# Side-chain changes in a nanobody against a grass ADF-H protein

The target was an ADF-H domain-containing protein from the Pooideae grasses. Its site mixed greasy, polar and charged side chains across helices, strands and loops, so a binder had to cover nonpolar surface without stranding a charge away from water.

Target sequence: MANASSGAGVHDDCNLRFVELKSKRLHRFITYKLENQKEIVVENIGERTATYEDFVSKLPENDCRFAVYDFDFFTAEDVPKSRIFYIFWSPDTAKVRSKMLYASSNEKFKRMLDGIQVEMQATDPSEISIDEIKDRAR

Starting nanobody sequence: QVKLEESGGGLVQAGGSLRLSCAASGSISSITITGWFRQAPGKEREFVADISSEDDDTYYADSVKGRFTIYRDNYKNTVYLQMNSLKPEDTAVYYCNAFDFSLSKNYWGQGTQVTVSS

Predicted complex (target, then binder):
Amino acid sequence: MANASSGAGVHDDCNLRFVELKSKRLHRFITYKLENQKEIVVENIGERTATYEDFVSKLPENDCRFAVYDFDFFTAEDVPKSRIFYIFWSPDTAKVRSKMLYASSNEKFKRMLDGIQVEMQATDPSEISIDEIKDRAR
Amino acid sequence: QVKLEESGGGLVQAGGSLRLSCAASGSISSITITGWFRQAPGKEREFVADISSEDDDTYYADSVKGRFTIYRDNYKNTVYLQMNSLKPEDTAVYYCNAFDFSLSKNYWGQGTQVTVSS
């Protein structure tokens, strides 16, 4: 039996803003944080004009986050497409307890966000480079 | 693989004490945090306490501070949770949890029931 259920609560805004990103394409990205070790809340919301570099700049060097990013690209036939990425940011420089708490909540939170197309976990910036994102989108 | 075996749960009167044990076995060299979560019926699983194998640093949820003490026995690869001054609100299934730093992965035990009668 998978131990995917965690005890962390999820603020209603988390899914609300995700649906805005997915269905209305209002946001480029959303970052989420675990507040008071009890509840996942929305932290940052990126506008559609935000770059991938803007997104990465919102990921703390020494702490964990969950994030979603709506990545636009063109197929080989020049057809515009998008992929919604879910990124579990868990840098090796984060406190071990933070890494543990986020990891314990990851599966439940990810499953609550219906419509994620690509899932990634990263412990350093090279694992979420724009080249890595492009490779996973195809 | 990491295997976690909990023991020590049971029925106790309010104000009483219990000690939970969690024995870890398997590929445990990368386990850096071991601790406890609990889940009451109809509620989310919540953090209780943990201890670092690196420096024995401990951390407690506010609801249990001063009543619960976590400690470890390195020779037995076992972590204990001493629960004193138990309240009916502490009634839950208690899950041992171990975090593997190298894999960034949590392992869970099967849980042990603690019931505190008023």

All structures and outcomes here were computed, with binding judged from how a model rated each variant's interface, and none was measured. Residues are numbered sequentially along each chain, not by an antibody scheme. The starting nanobody, which had no reliable pose on the target, was the first working design.

## Step 1: tyrosine in place of Thr58

The binder's Thr58, in CDR2, had no assignable contacts and became tyrosine. The change was expected to weaken the complex. The pose remained uncertain, so no contact could explain the loss, and threonine stayed.

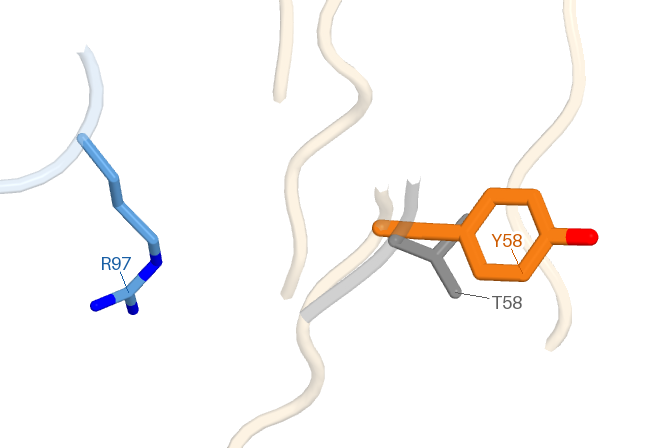
Tyrosine (orange) in place of Thr58 (gray), with the target's Arg97 (blue). Throughout, dashed lines are the polar contacts of just the one model drawn; the text follows the consensus of the predictions, so the two can differ.

## Step 2: tyrosine in place of Leu103

In CDR3, the binder's Leu103, also without known partners, became tyrosine. Against the working design, this variant lost on predicted affinity. It too lacked a dependable pose, leaving the cause open. Leucine was retained.

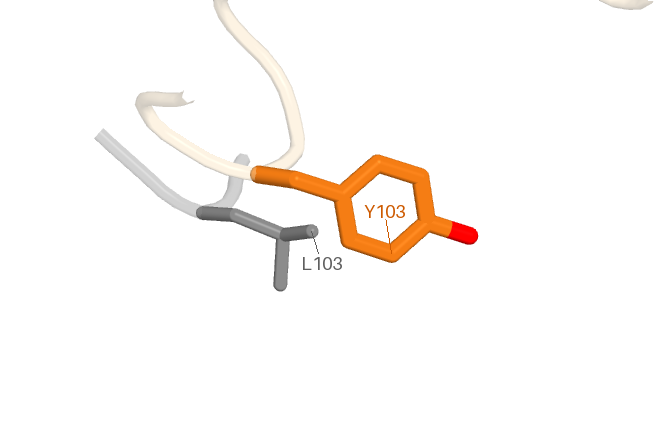
Tyrosine in place of Leu103, with no target residue near enough to draw.

## Step 3: leucine in place of Thr58

The binder's Thr58, still without defined contacts, became leucine. In the modelled complex, the variant bound less favorably than the working design and was dropped. No clear pose emerged. Both replacements here were larger than threonine and lacked its β-branch, which may have mattered.

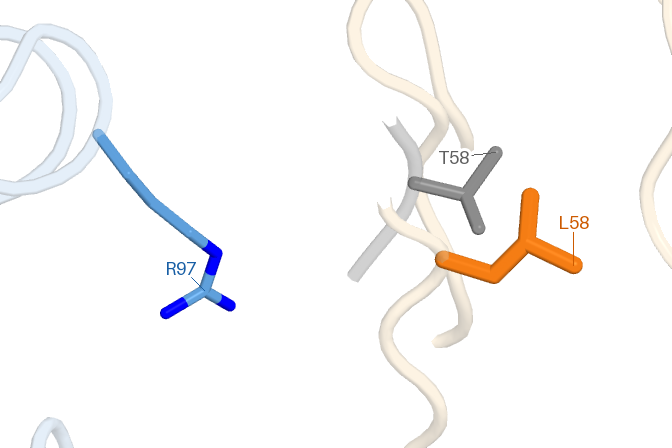
Leucine in place of Thr58, with the target's Arg97.

## Step 4: lysine in place of Phe101

The binder's Phe101, a CDR3 residue with no established contacts, became lysine. This change improved the predicted affinity, and the variant became the working design. The nanobody now took a definite pose, with Lys101 against the target's Val96. Lysine's hydrocarbon stem can cover a nonpolar group while its charge stays in water, although this contact alone hardly explained the settled pose.

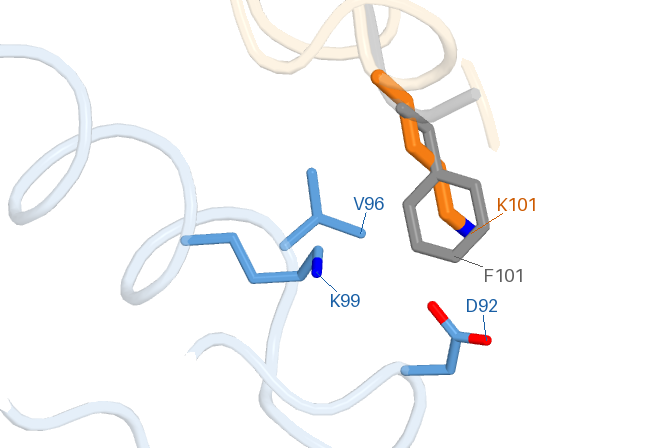
Lysine in place of Phe101, with the target's Asp92, Val96 and Lys99.

## Step 5: glutamine in place of Phe99

The binder's Phe99, in CDR3, lay against the target's helical Val96, Lys99 and Met100. Glutamine there appeared to leave predicted affinity far lower. The pose became unreliable again, probably because a flexible amide could not replace a broad nonpolar ring. Phenylalanine stayed.

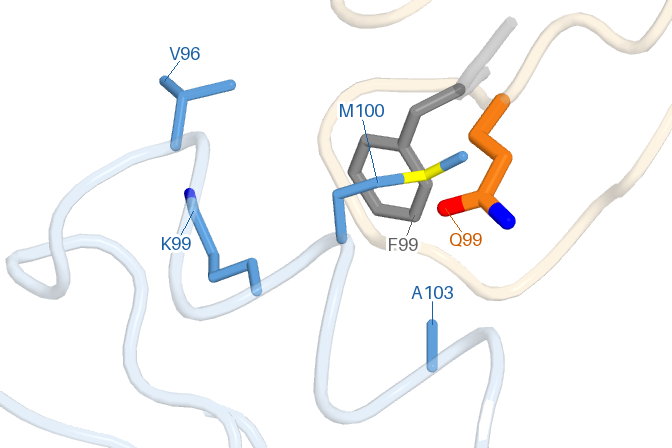
Glutamine in place of Phe99, with the target's Val96, Lys99, Met100 and Ala103.

## Step 6: valine in place of Ile33

In CDR1, the binder's Ile33 touched the target's Val96 and Met100. Shortening it to valine was expected to weaken the complex. Valine kept Val96 but lost Met100, suggesting that this position needed reach. The change was discarded.

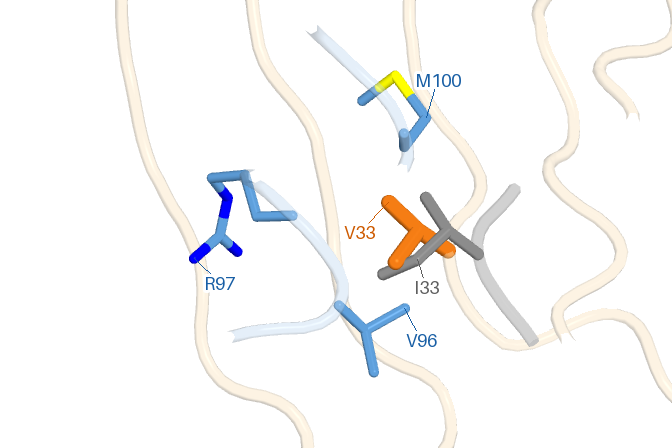
Valine in place of Ile33, with the target's Val96, Arg97 and Met100.

## Step 7: tyrosine in place of Phe99

The binder's Phe99, resting on the target's Val96, Lys99 and Met100, became tyrosine. The variant roughly tied with the working design on predicted affinity and was not adopted. Tyrosine held all three contacts, though the binder's Phe37 lost the target's Leu101. The shared ring seemed to do the work, with no net benefit from the hydroxyl.

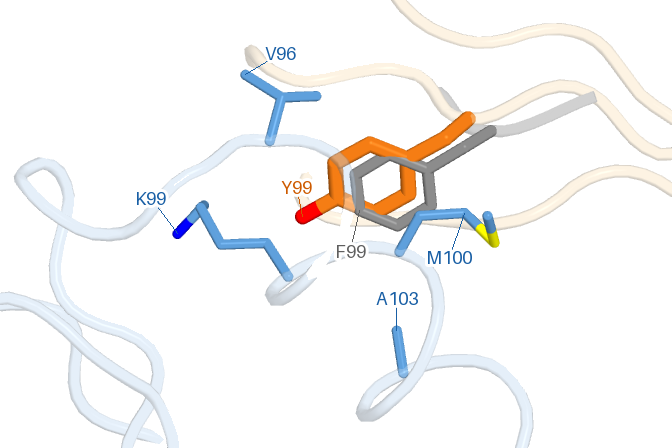
Tyrosine in place of Phe99, with the target's Val96, Lys99, Met100 and Ala103.

## Step 8: isoleucine in place of Ser104

The binder's Ser104, in CDR3, only grazed the target's Ala103 and Gln121, and was changed to isoleucine. In the computed complex, this variant bound more favorably and became the working design.

Ile104 settled against the target's strand residues Phe88 and Gln121 and loop residue Ser90, plausibly covering surface that serine was too small to reach. Elsewhere, the binder's Gln39 gained a hydrogen bond to the target's Ser6, while the binder's Phe37 lost the target's Leu101.

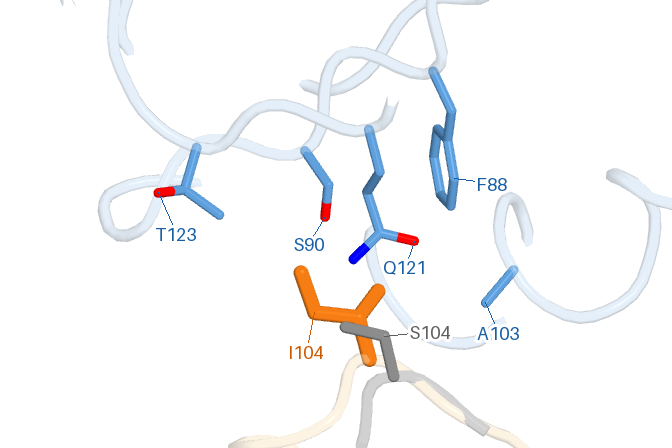
Isoleucine in place of Ser104, with the target's Phe88, Ser90, Ala103, Gln121 and Thr123.

## Step 9: leucine in place of Ile33

The binder's Ile33, by now touching the target's Val96, Arg97 and Met100, became its isomer leucine. The change raised the predicted affinity and was carried forward.

Leucine met the same three residues. The binder's Phe37 regained the target's Leu101, and the Gln39 hydrogen bond disappeared. Branching one carbon farther out may have seated the side chain better on the helix, but the contacts did not settle the reason.

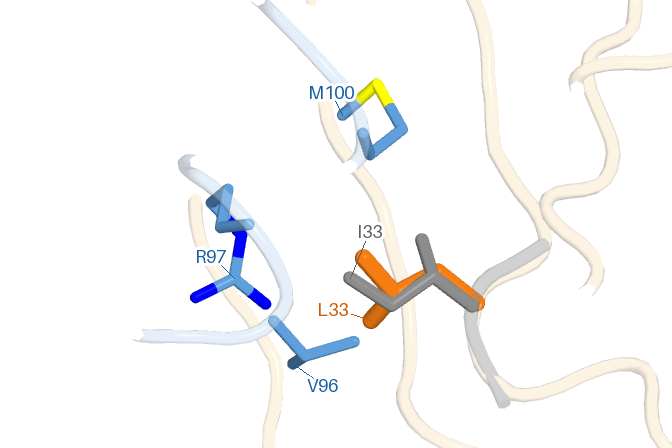
Leucine in place of Ile33, with the target's Val96, Arg97 and Met100.

## Step 10: serine in place of Thr32

The binder's Thr32, in CDR1, leaned on the target's Val96. Serine there seemed to leave predicted affinity about where it was. It merely brushed Val96, so threonine's methyl group probably contributed little. The working design kept threonine.

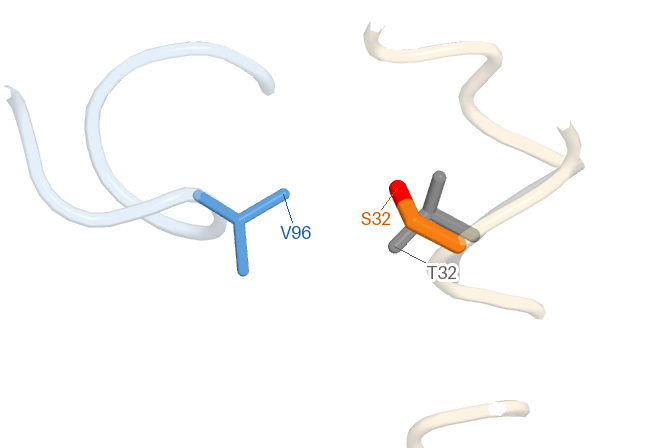
Serine in place of Thr32, with the target's Val96.

## Step 11: alanine in place of Ile104

The binder's Ile104, which covered the target's Phe88, Ser90 and Gln121, was trimmed to alanine. This was expected to weaken the complex. Alanine made only faint contact with the target's Ala103 and Gln121, suggesting that nonpolar character without bulk was insufficient. Isoleucine stayed.

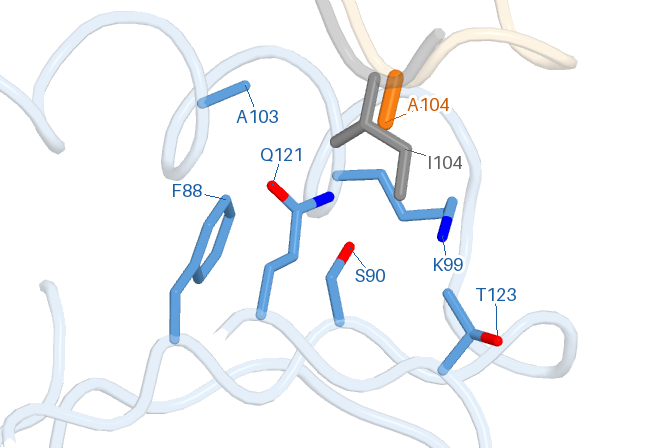
Alanine in place of Ile104, with the target's Phe88, Ser90, Lys99, Ala103, Gln121 and Thr123.

## Step 12: leucine in place of Phe99

The binder's Phe99, still against the target's Val96, Lys99 and Met100, became leucine. The variant lost heavily to the working design on predicted affinity and was dropped. No trustworthy pose remained. Since tyrosine was tolerated but glutamine and leucine were not, the position apparently needed a flat aromatic face more than hydrophobicity alone.

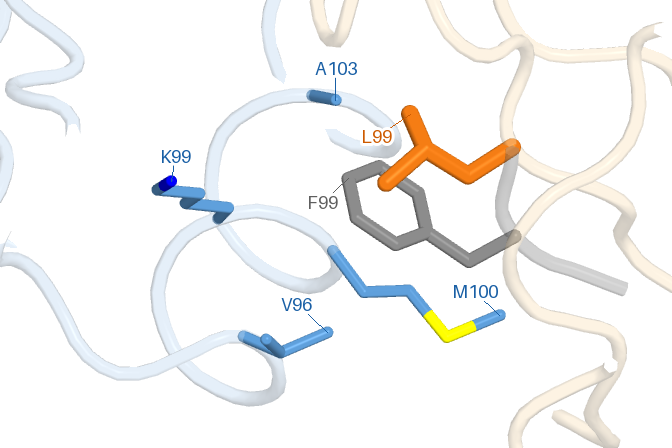
Leucine in place of Phe99, with the target's Val96, Lys99, Met100 and Ala103.

## Step 13: serine in place of Leu33

The binder's Leu33, spanning the target's Val96, Arg97 and Met100, became serine. In the modelled complex, the variant bound less favorably, so leucine was kept.

Serine held no lasting contact. The binder's Arg45, Asp50 and Lys101 also lost their packing against the target's Ser6, Arg97 and Val96, respectively. Leucine's bulk may therefore have steadied the wider interface.

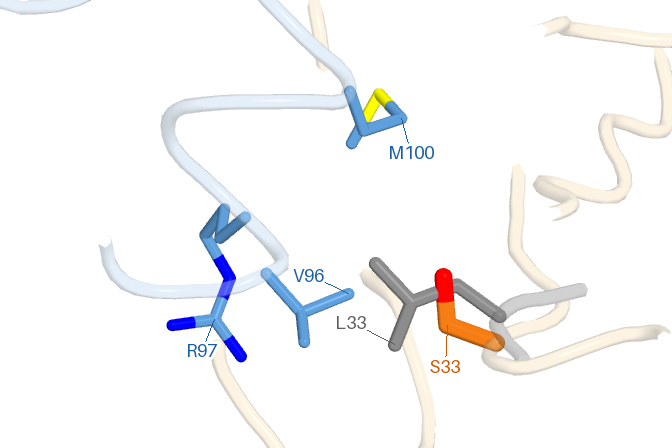
Serine in place of Leu33, with the target's Val96, Arg97 and Met100.

## Step 14: lysine in place of Ile104

The binder's Ile104, seated on the target's Phe88, Ser90 and Gln121, became lysine. This change severely compromised the predicted affinity and was discarded. Lysine only skimmed the target's Asp92, Ala103, Gln121 and Thr123, with no salt bridge. It probably gave up isoleucine's packing while bringing a charge to a spot that could not compensate for lost water.

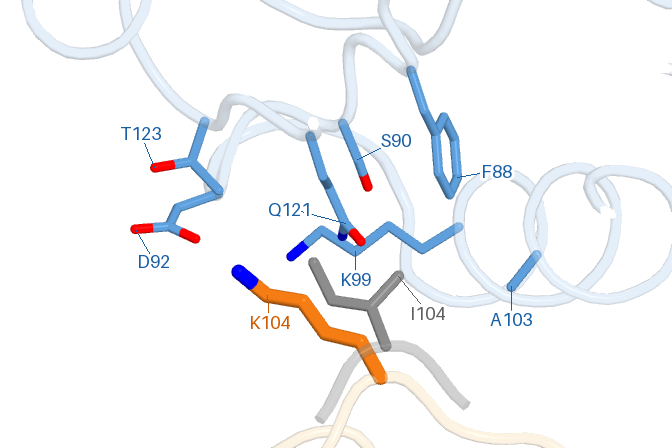
Lysine in place of Ile104, with the target's Phe88, Ser90, Asp92, Lys99, Ala103, Gln121 and Thr123.

## Step 15: serine in place of Ile104

The binder's Ile104, in contact with the target's Phe88, Ser90 and Gln121, was returned to serine. The reversion appeared to leave predicted affinity lower. Serine lightly touched the target's Lys99, Ala103 and Gln121 and, like alanine, was probably too short to cover Phe88. Isoleucine remained.

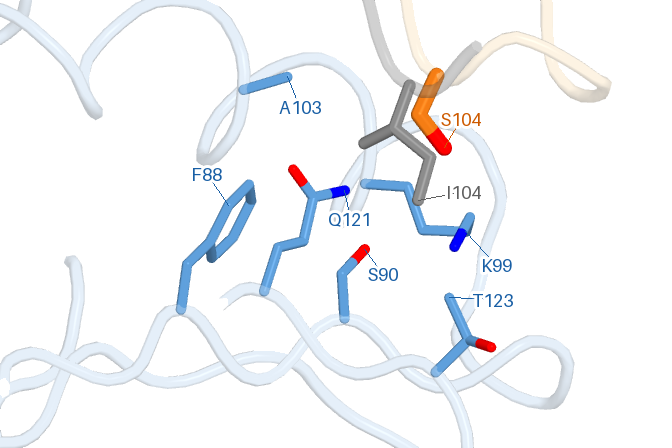
Serine in place of Ile104, with the target's Phe88, Ser90, Lys99, Ala103, Gln121 and Thr123.

## The resulting design

The best design came from step 9 and carried Leu33, Lys101 and Ile104. It had a confidently modelled interface and was predicted to bind far better than the start.

Final sequence: QVKLEESGGGLVQAGGSLRLSCAASGSISSITLTGWFRQAPGKEREFVADISSEDDDTYYADSVKGRFTIYRDNYKNTVYLQMNSLKPEDTAVYYCNAFDKSLIKNYWGQGTQVTVSS

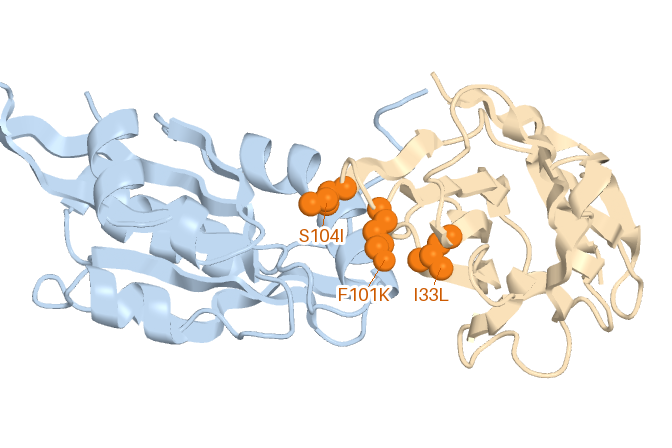
The final complex, with the target pale blue, the binder pale orange and the changed side chains as orange spheres.

## What this target wants from a binder

The predictions favored nonpolar cover for the target's helical Val96 and Met100, from an aromatic ring at binder position 99 and leucine at 33. They favored a bulky nonpolar side chain, isoleucine, at binder position 104 against the target's Phe88, Ser90 and Gln121. Lysine was preferred to phenylalanine at binder position 101, while position 32 accepted threonine or serine.

Other modelled contacts were never tested by substitution. The binder's Phe37 and Phe47 also covered the target's Met100, and its Asp50 and Glu44 formed salt bridges with the target's Arg97 and Lys108, respectively. The binder's Arg45 and Asn106 hydrogen-bonded to the target backbone at Ser5 and Met100.

The predictions argued most strongly against losing the ring at binder position 99 or putting lysine at 104. They also disfavored smaller side chains at 33 and 104.